User: A phenylalanine in one of the target's helices touches three side chains of the starting binder. How does the design fare as the residues around it and elsewhere change? The target is an acylphosphatase-like domain-containing protein from Lucilia, possibly just one domain of it, and the binder is an 84-residue helical minibinder.

Target: MSHQIFSRDFHIEANIPEGLFEAFMVAQAKLLNLKGNIEKTAQGFKGHLEGEKETMEKLQYIVEKAEQFLSKIKTMIFSELKEIKQYTVENFSVKK

Starting binder: NYIKQIRKILKKAEKLLKKVEKMSKSSSLVAIIELYSEGLNIIVDLDEVKKHMENDPEFKRLFKEAEKILKEIFKKLKEMKENQ

Modelled complex:
């Protein structure tokens, strides 16, 4: 029984109040046991995720479901899942 | 197995409603978002098993009960967010 770990990056164009999406993503990462980071950009957000395949895919679906509550998401791009041998980060954090 | 799945989901929804009912009216936006995040995880779990609705009356009943609880949860959280 091996637990394969994957990594993935995301880029989101959105007009969401500062702090709200970051708090949502921190909460989701805690609930799904995902590691990585999120950073505010001029047009939205970018970040990095590490975790098991099923939970990484679940996060993408959850973000899609959350659109109406969080405000408007214009585009959402998740990179392909890439298998990695071990976690490269210890937690999920908000970058400045 | 799918009956066990829906019962587990219903239990999660019931627990979340209790958390929301204990929540202070002056709770921070972050606290509201944390509970909202839990609710969305339950919604996704529910969506994953929705296909069994047509085949089993007991599943349908439990599914509808879970939906009712989740609707109440999100109504309360929306009201709390609007009072921020």

Expert: All structures and outcomes here are computed, and none is measured. That phenylalanine is the target's Phe24, in a largely helical site with nonpolar residues such as Leu20, Leu31, Ile62 and Phe69 alongside polar ones such as Gln28 and Lys58. The binder meets it mainly with its second helix. Each round changes the binder and compares the result with the running best, initially the starting design.

User: What happens with Leu40→Trp and Asn41→Gln?

Expert: The design ranks far lower. Leu40 rests against the target's Phe24, Ile62 and Ala66, while Asn41 hydrogen-bonds to Gln28 and touches Leu31. Both replacements are larger and may crowd the site, but the variant has no reliable predicted pose, so its contacts are unknown.

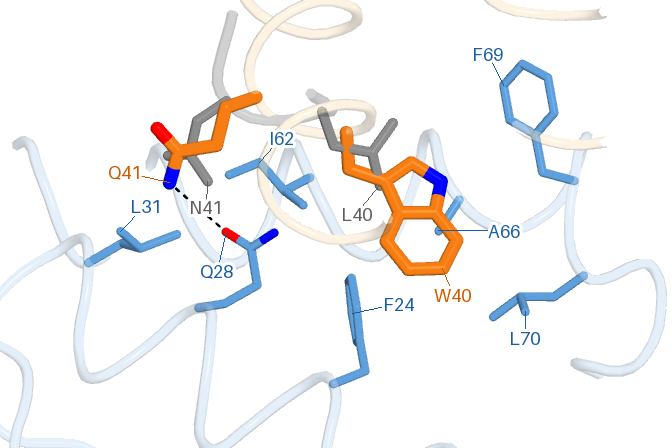
Leu40→Trp and Asn41→Gln near the target's Phe24, Gln28 and Ile62, with old side chains gray, new ones orange and target residues blue. The close-ups each come from a single predicted structure, whose polar contacts are dashed; the discussion ignores those that don't recur across predictions.

User: And Glu34→Asp with Val44→Met?

Expert: Computed binding goes down sharply. Glu34 only grazes the target's Ala27, whereas Val44 sits against Lys58, Tyr61 and Ile62. Methionine may be too long for that spot, though no clear pose emerges to show it.

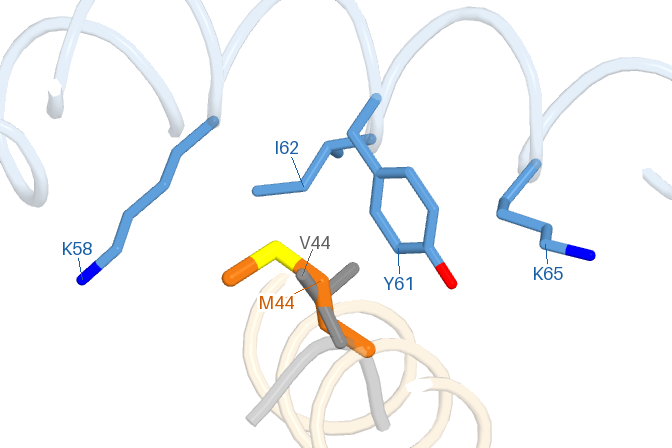
Val44→Met beside the target's Lys58, Tyr61 and Ile62.

User: How about Leu29→Met and Glu34→Pro?

Expert: This pair scores below the running best. Leu29 makes a nonpolar contact with the target's Leu20, which methionine could in principle keep. Proline lacks the backbone NH that a helix uses for hydrogen bonding, so it may disturb the second helix. The pose is too uncertain to check either idea.

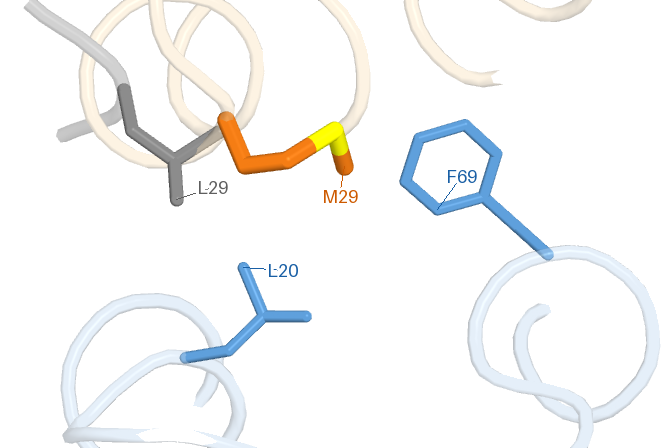
Leu29→Met with the target's Leu20 and Phe69.

User: What do Ser37→Leu and Asp47→Asn do?

Expert: The modelled interaction gets much weaker, with no dependable pose. Ser37 hydrogen-bonds through its backbone to the target's Gln28, a close approach that may leave little room for leucine. Asp47 hydrogen-bonds to Tyr61, and asparagine removes its charge.

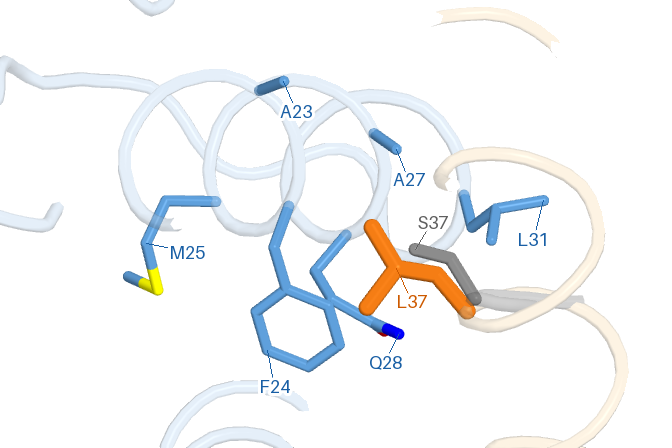
Ser37→Leu laid onto the earlier design's pose, near the target's Phe24, Ala27 and Gln28.

User: Outside the second helix, what about Ile3→Leu and Lys81→Ala?

Expert: The result is expected to be a weaker binder. Ile3, in the first helix, has no regular contact with the target. Lys81, in the third, lies against the target's Phe69 and hydrogen-bonds to its backbone. Alanine cannot supply that side-chain bond, though the uncertain pose leaves the cause open.

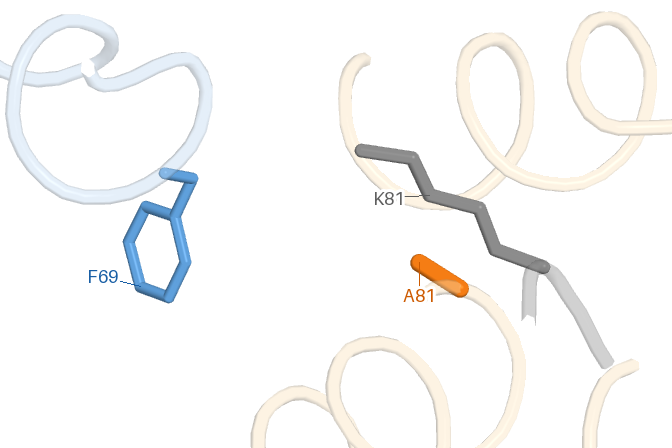
Lys81→Ala beside the target's Phe69.

User: And Ser37→Asp with Lys81→His?

Expert: That ranks far lower, and the binder cannot be placed with confidence. Aspartate brings a charge to serine's spot by the target's Gln28, where shedding water could be costly. Histidine has less reach than lysine toward the Phe69 backbone.

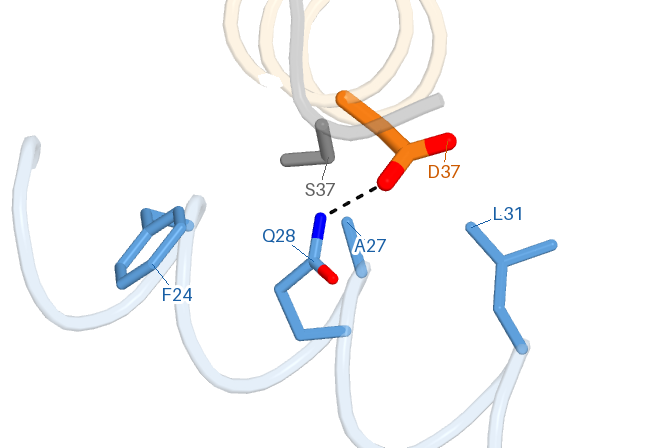
Ser37→Asp among the target's Phe24, Ala27, Gln28 and Leu31.

User: What comes of Val30→Ala and Val44→Ile?

Expert: There is a large drop in computed binding. Val30 only brushes the target's Ala23. Isoleucine adds just one carbon at position 44, so the space against Lys58, Tyr61 and Ile62 may be tight. With two changes and no settled pose, that remains an inference.

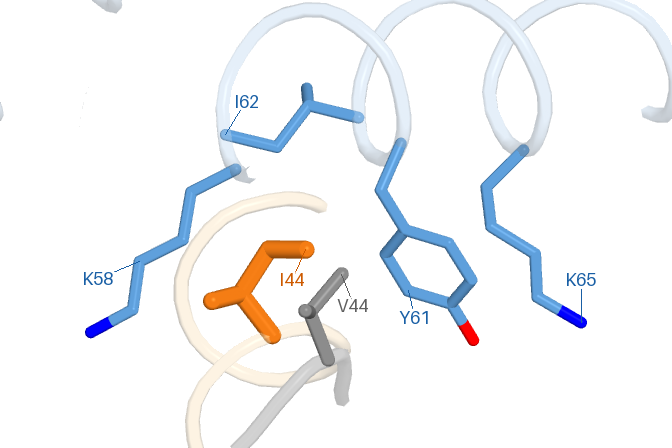
Val44→Ile facing the target's Lys58, Tyr61 and Ile62.

User: How do Val30→Thr and Tyr36→His fare?

Expert: They score below the running best. Tyr36 lies against the target's Phe24, Ala66 and Phe69, and a smaller, more polar histidine would probably cover them less well. Threonine adds a hydroxyl at the edge near Ala23. The new contacts cannot be read reliably.

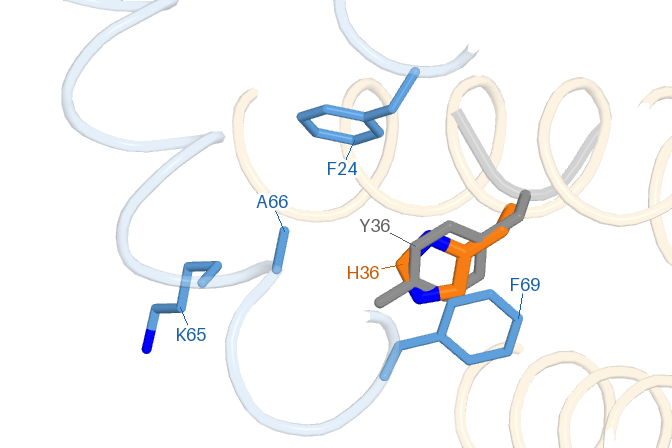
Tyr36→His near the target's Phe24, Ala66 and Phe69.

User: What about Leu29→His and Ser37→Ala?

Expert: The modelled interaction gets weaker. Histidine sets a polar ring where leucine meets the target's Leu20. Alanine removes the serine hydroxyl, which the backbone bond to Gln28 should not need. No trustworthy pose is available, and this round cannot separate the two effects.

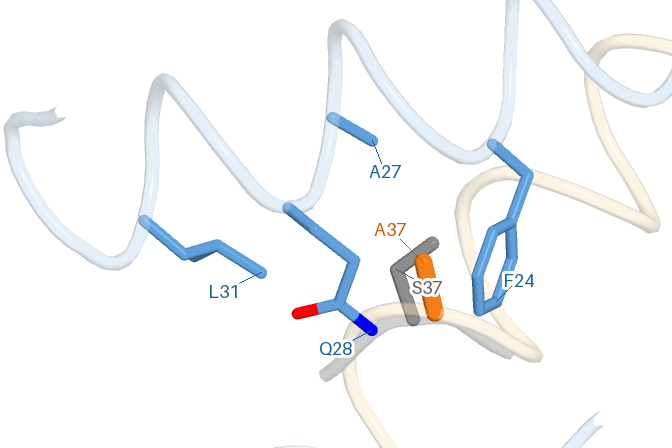
Ser37→Ala with the target's Phe24, Ala27 and Gln28.

User: And Ser37→Tyr with Leu40→Gln?

Expert: Expect a much weaker binder, on this prediction. Tyrosine puts a large ring at the close approach to the target's Gln28, and glutamine offers a polar amide to the nonpolar Phe24, Ile62 and Ala66. Either could hurt, and the pose is unresolved.

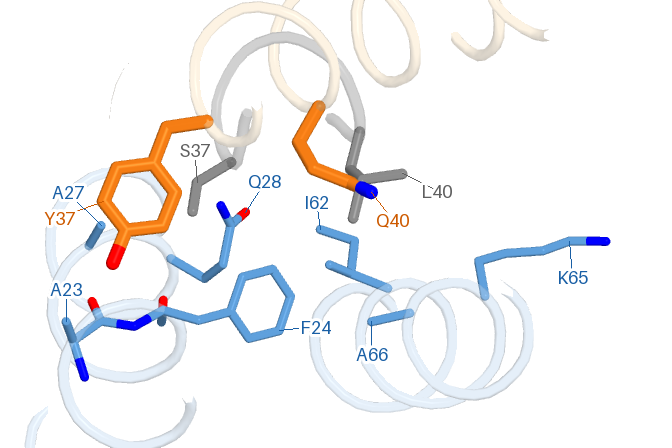
Ser37→Tyr and Leu40→Gln near the target's Phe24, Gln28 and Ile62.

User: What happens with Asp45→Asn and Lys81→Leu?

Expert: Computed binding goes down steeply, leaving no clear pose. Asp45 forms a salt bridge with the target's Lys58, which neutral asparagine cannot do. Leucine might still touch Phe69, but it has no amino group to bond with that residue's backbone.

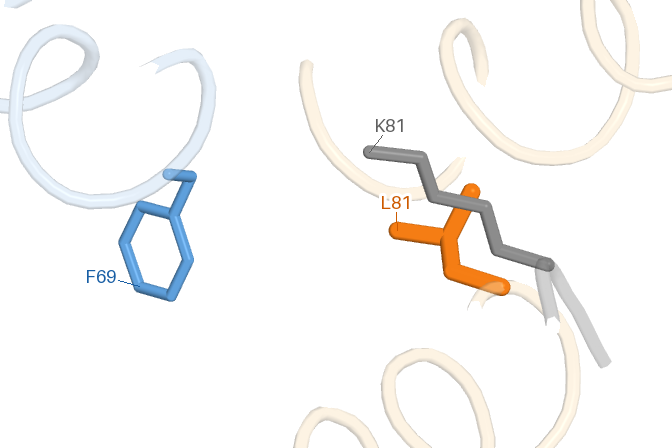
Lys81→Leu next to the target's Phe69.

User: How about Leu29→Ala and Tyr36→Phe?

Expert: The variant ranks lower. Alanine probably falls short of the target's Leu20, while phenylalanine keeps the ring that meets Phe24 and Phe69 but drops the hydroxyl. Without a firm pose, it is unclear which loss matters.

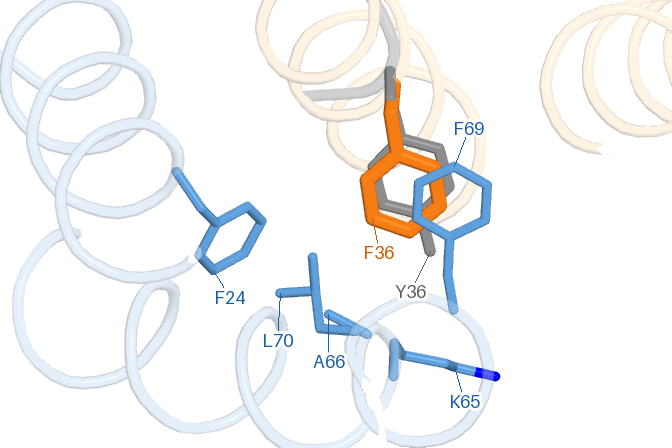
Tyr36→Phe beside the target's Phe24, Ala66 and Phe69.

User: What if Glu34→Pro is paired with Leu40→Trp?

Expert: It scores far below the running best, again without a reliable pose. Proline near the target's Ala27 could distort the binder's helix, and tryptophan could overfill leucine's place among Phe24, Ile62 and Ala66.

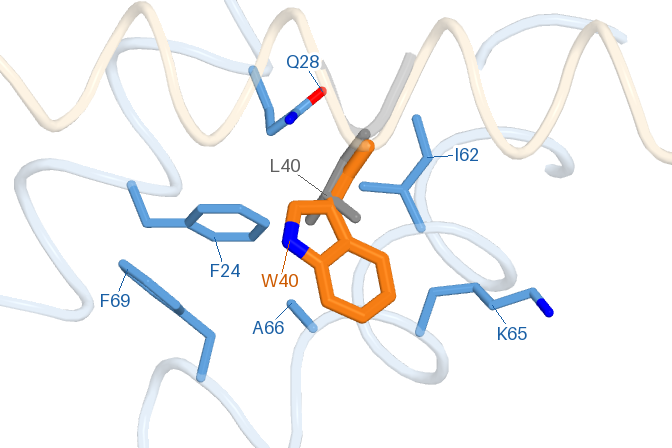
Leu40→Trp laid onto the earlier design's pose, among the target's Phe24, Ile62 and Ala66.

User: And Asp45→Met with Lys81→Trp?

Expert: The modelled interaction becomes far weaker. Methionine gives up the charge pairing with the target's Lys58, and tryptophan replaces a flexible chain at Phe69 with a bulky ring. The pose is uncertain, but both pairs that neutralize position 45 fall heavily, hinting that the salt bridge matters. Both also change Lys81, however.

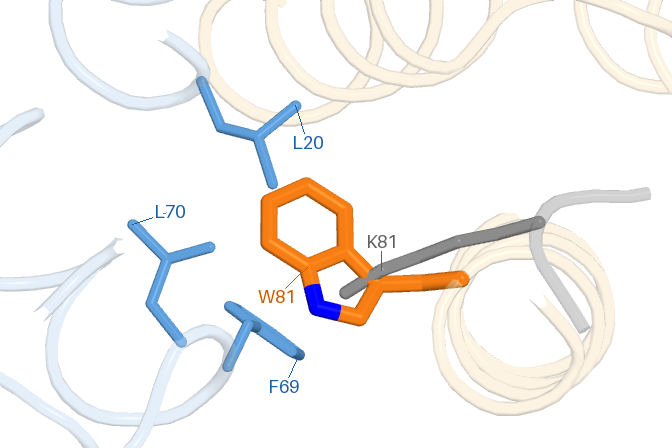
Lys81→Trp near the target's Leu20, Phe69 and Leu70.

User: What do Leu40→Gln and Asn41→Gln give?

Expert: They give what is expected to be a weaker binder. One glutamine brings polarity to the target's Phe24 and Ile62, and the other lengthens the side chain that bonds to Gln28. Though no pose is dependable, the drop is smaller than with Leu40→Trp and the same Asn41→Gln, suggesting that position 40 tolerates tryptophan's bulk worse than an amide.

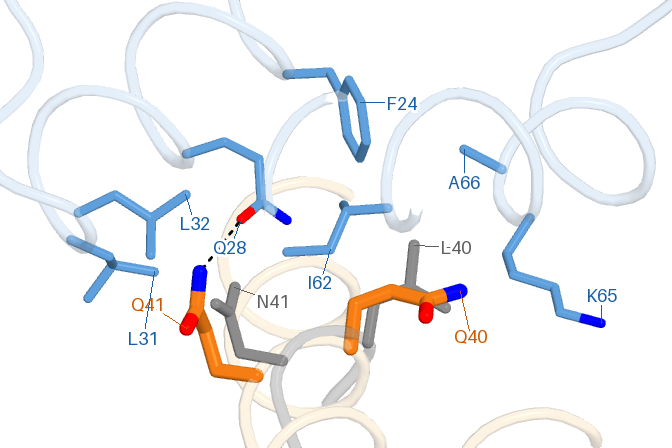
Leu40→Gln and Asn41→Gln with the target's Phe24, Gln28, Leu31 and Ile62.

User: How does Ser37→Ala do with Leu77→Asn?

Expert: This design ranks far higher and becomes the running best, with both changes carried forward. Ala37 keeps the backbone hydrogen bond to the target's Gln28 and now nestles against Phe24 and Gln28. A methyl group plausibly suits this snug spot, and alanine also favors helices. In the third helix, Leu77 has no lasting target contact, while Asn77 just grazes Gln68.

Elsewhere, the binder's Ile33 loses contact with Leu20, and Lys81 loses both its contacts with Phe69. Since Ser37→Ala ranks lower when paired with Leu29→His, its partner evidently matters, and alanine cannot take the credit alone.

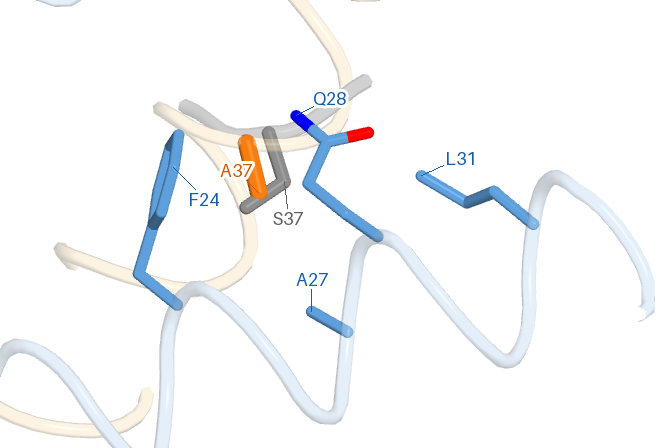
Ser37→Ala against the target's Phe24, Ala27, Gln28 and Leu31.

User: From there, what about Val44→Ala and Phe63→Tyr?

Expert: Computed binding goes up, and both changes join the running best. Ala44 touches the target's Lys58, Tyr61 and Ile62, as valine does. Nearby, the binder's Asn41 gains a hydrogen bond to Lys58, and Asp47 now also leans on Tyr61. A smaller residue may let the helix settle closer, which would fit the losses with methionine and isoleucine. Position 63, in the third helix, makes no consistent target contact with either ring, so contacts cannot explain any part it plays.

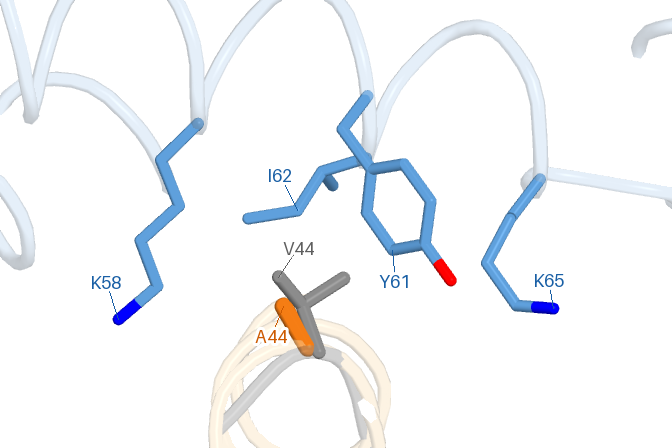
Val44→Ala against the target's Lys58, Tyr61 and Ile62.

User: And Leu40→Glu with Asn41→Leu?

Expert: The pair scores far below the running best. Glu40 lies against the target's Lys65, abandoning leucine's contacts with Phe24, Ile62 and Ala66. Leu41 touches Leu31, Leu32 and Ile62 but cannot make asparagine's hydrogen bonds to Gln28 and Lys58. The binder's Ile33 also loses Ala23, and Tyr36 loses the hydrogen bonds it makes in the running best to the backbone of Glu67 and Gln68. The added nonpolar contacts apparently do not make up for all this.

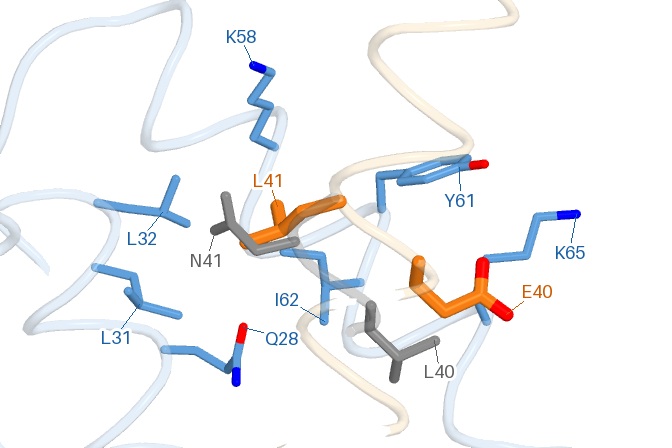
Leu40→Glu and Asn41→Leu near the target's Gln28, Leu31, Lys58, Ile62 and Lys65.

User: What about Tyr36→Met with Leu40→Glu?

Expert: The modelled interaction gets much weaker, and the binder shifts on the target. Tyr36 touches the target's Phe24, Ala66 and Gln68 and bonds to the backbone of Glu67 and Gln68, whereas Met36 meets only Phe69. Glu40 keeps no stable contact, and Ala44 loses Lys58. Removing two residues that cover Phe24 probably loosens the center of the interface.

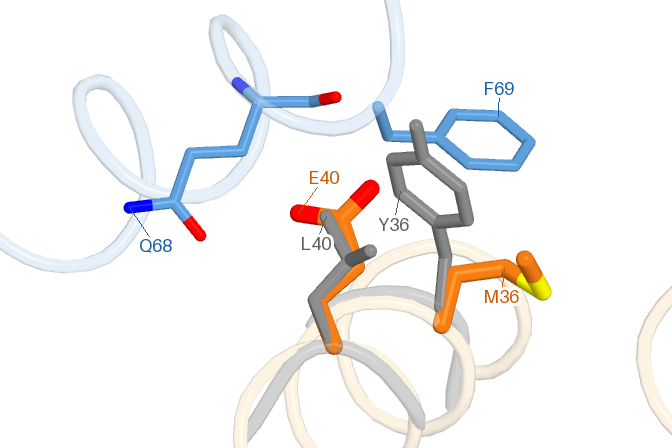
Tyr36→Met and Leu40→Glu near the target's Gln68 and Phe69, with the old binder laid onto the new pose.

User: Which design is best overall?

Expert: The one carrying Ser37→Ala, Val44→Ala, Phe63→Tyr and Leu77→Asn. It ranks far higher than the start, and its interface is predicted with confidence.

Final binder: NYIKQIRKILKKAEKLLKKVEKMSKSSSLVAIIELYAEGLNIIADLDEVKKHMENDPEFKRLYKEAEKILKEIFKKNKEMKENQ

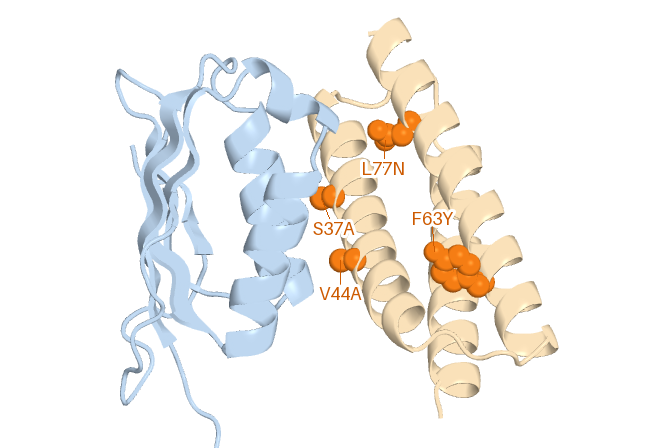
The whole final complex, with the target pale blue, the binder pale orange and side chains that differ from the start as orange spheres.

User: So what does this target want from a binder?

Expert: The predictions favor a helix with a nonpolar center over the target's Phe24. The binder's Leu40 covers Phe24, Ile62 and Ala66, while Ile33 meets Ala23 and Phe24, and Leu29 reaches Leu20. Tyrosine suits position 36, offering both a ring for Phe24 and hydrogen bonding to the backbone of Glu67 and Gln68. Small side chains are favored at positions 37 and 44, where alanines fit against Phe24 and Gln28, and against Lys58, Tyr61 and Ile62, respectively.

Polar partners complete the interface. The binder's Asn41 bonds to Gln28 and Lys58, Asp45 forms a salt bridge with Lys58, and Asp47 bonds to Tyr61 and pairs with Lys65. At the edges, Ile43 touches Lys65 and Lys81 touches Gln68.

Because every round pairs two changes, the lessons for single positions are inferences. With that limit, the predictions argue against bulk at 37 or 44, charge at 37, tryptophan or polar residues at 40, and proline at 34, and against giving up the tyrosine at 36, the amide of Asn41 or the negative charges at 45 and 47.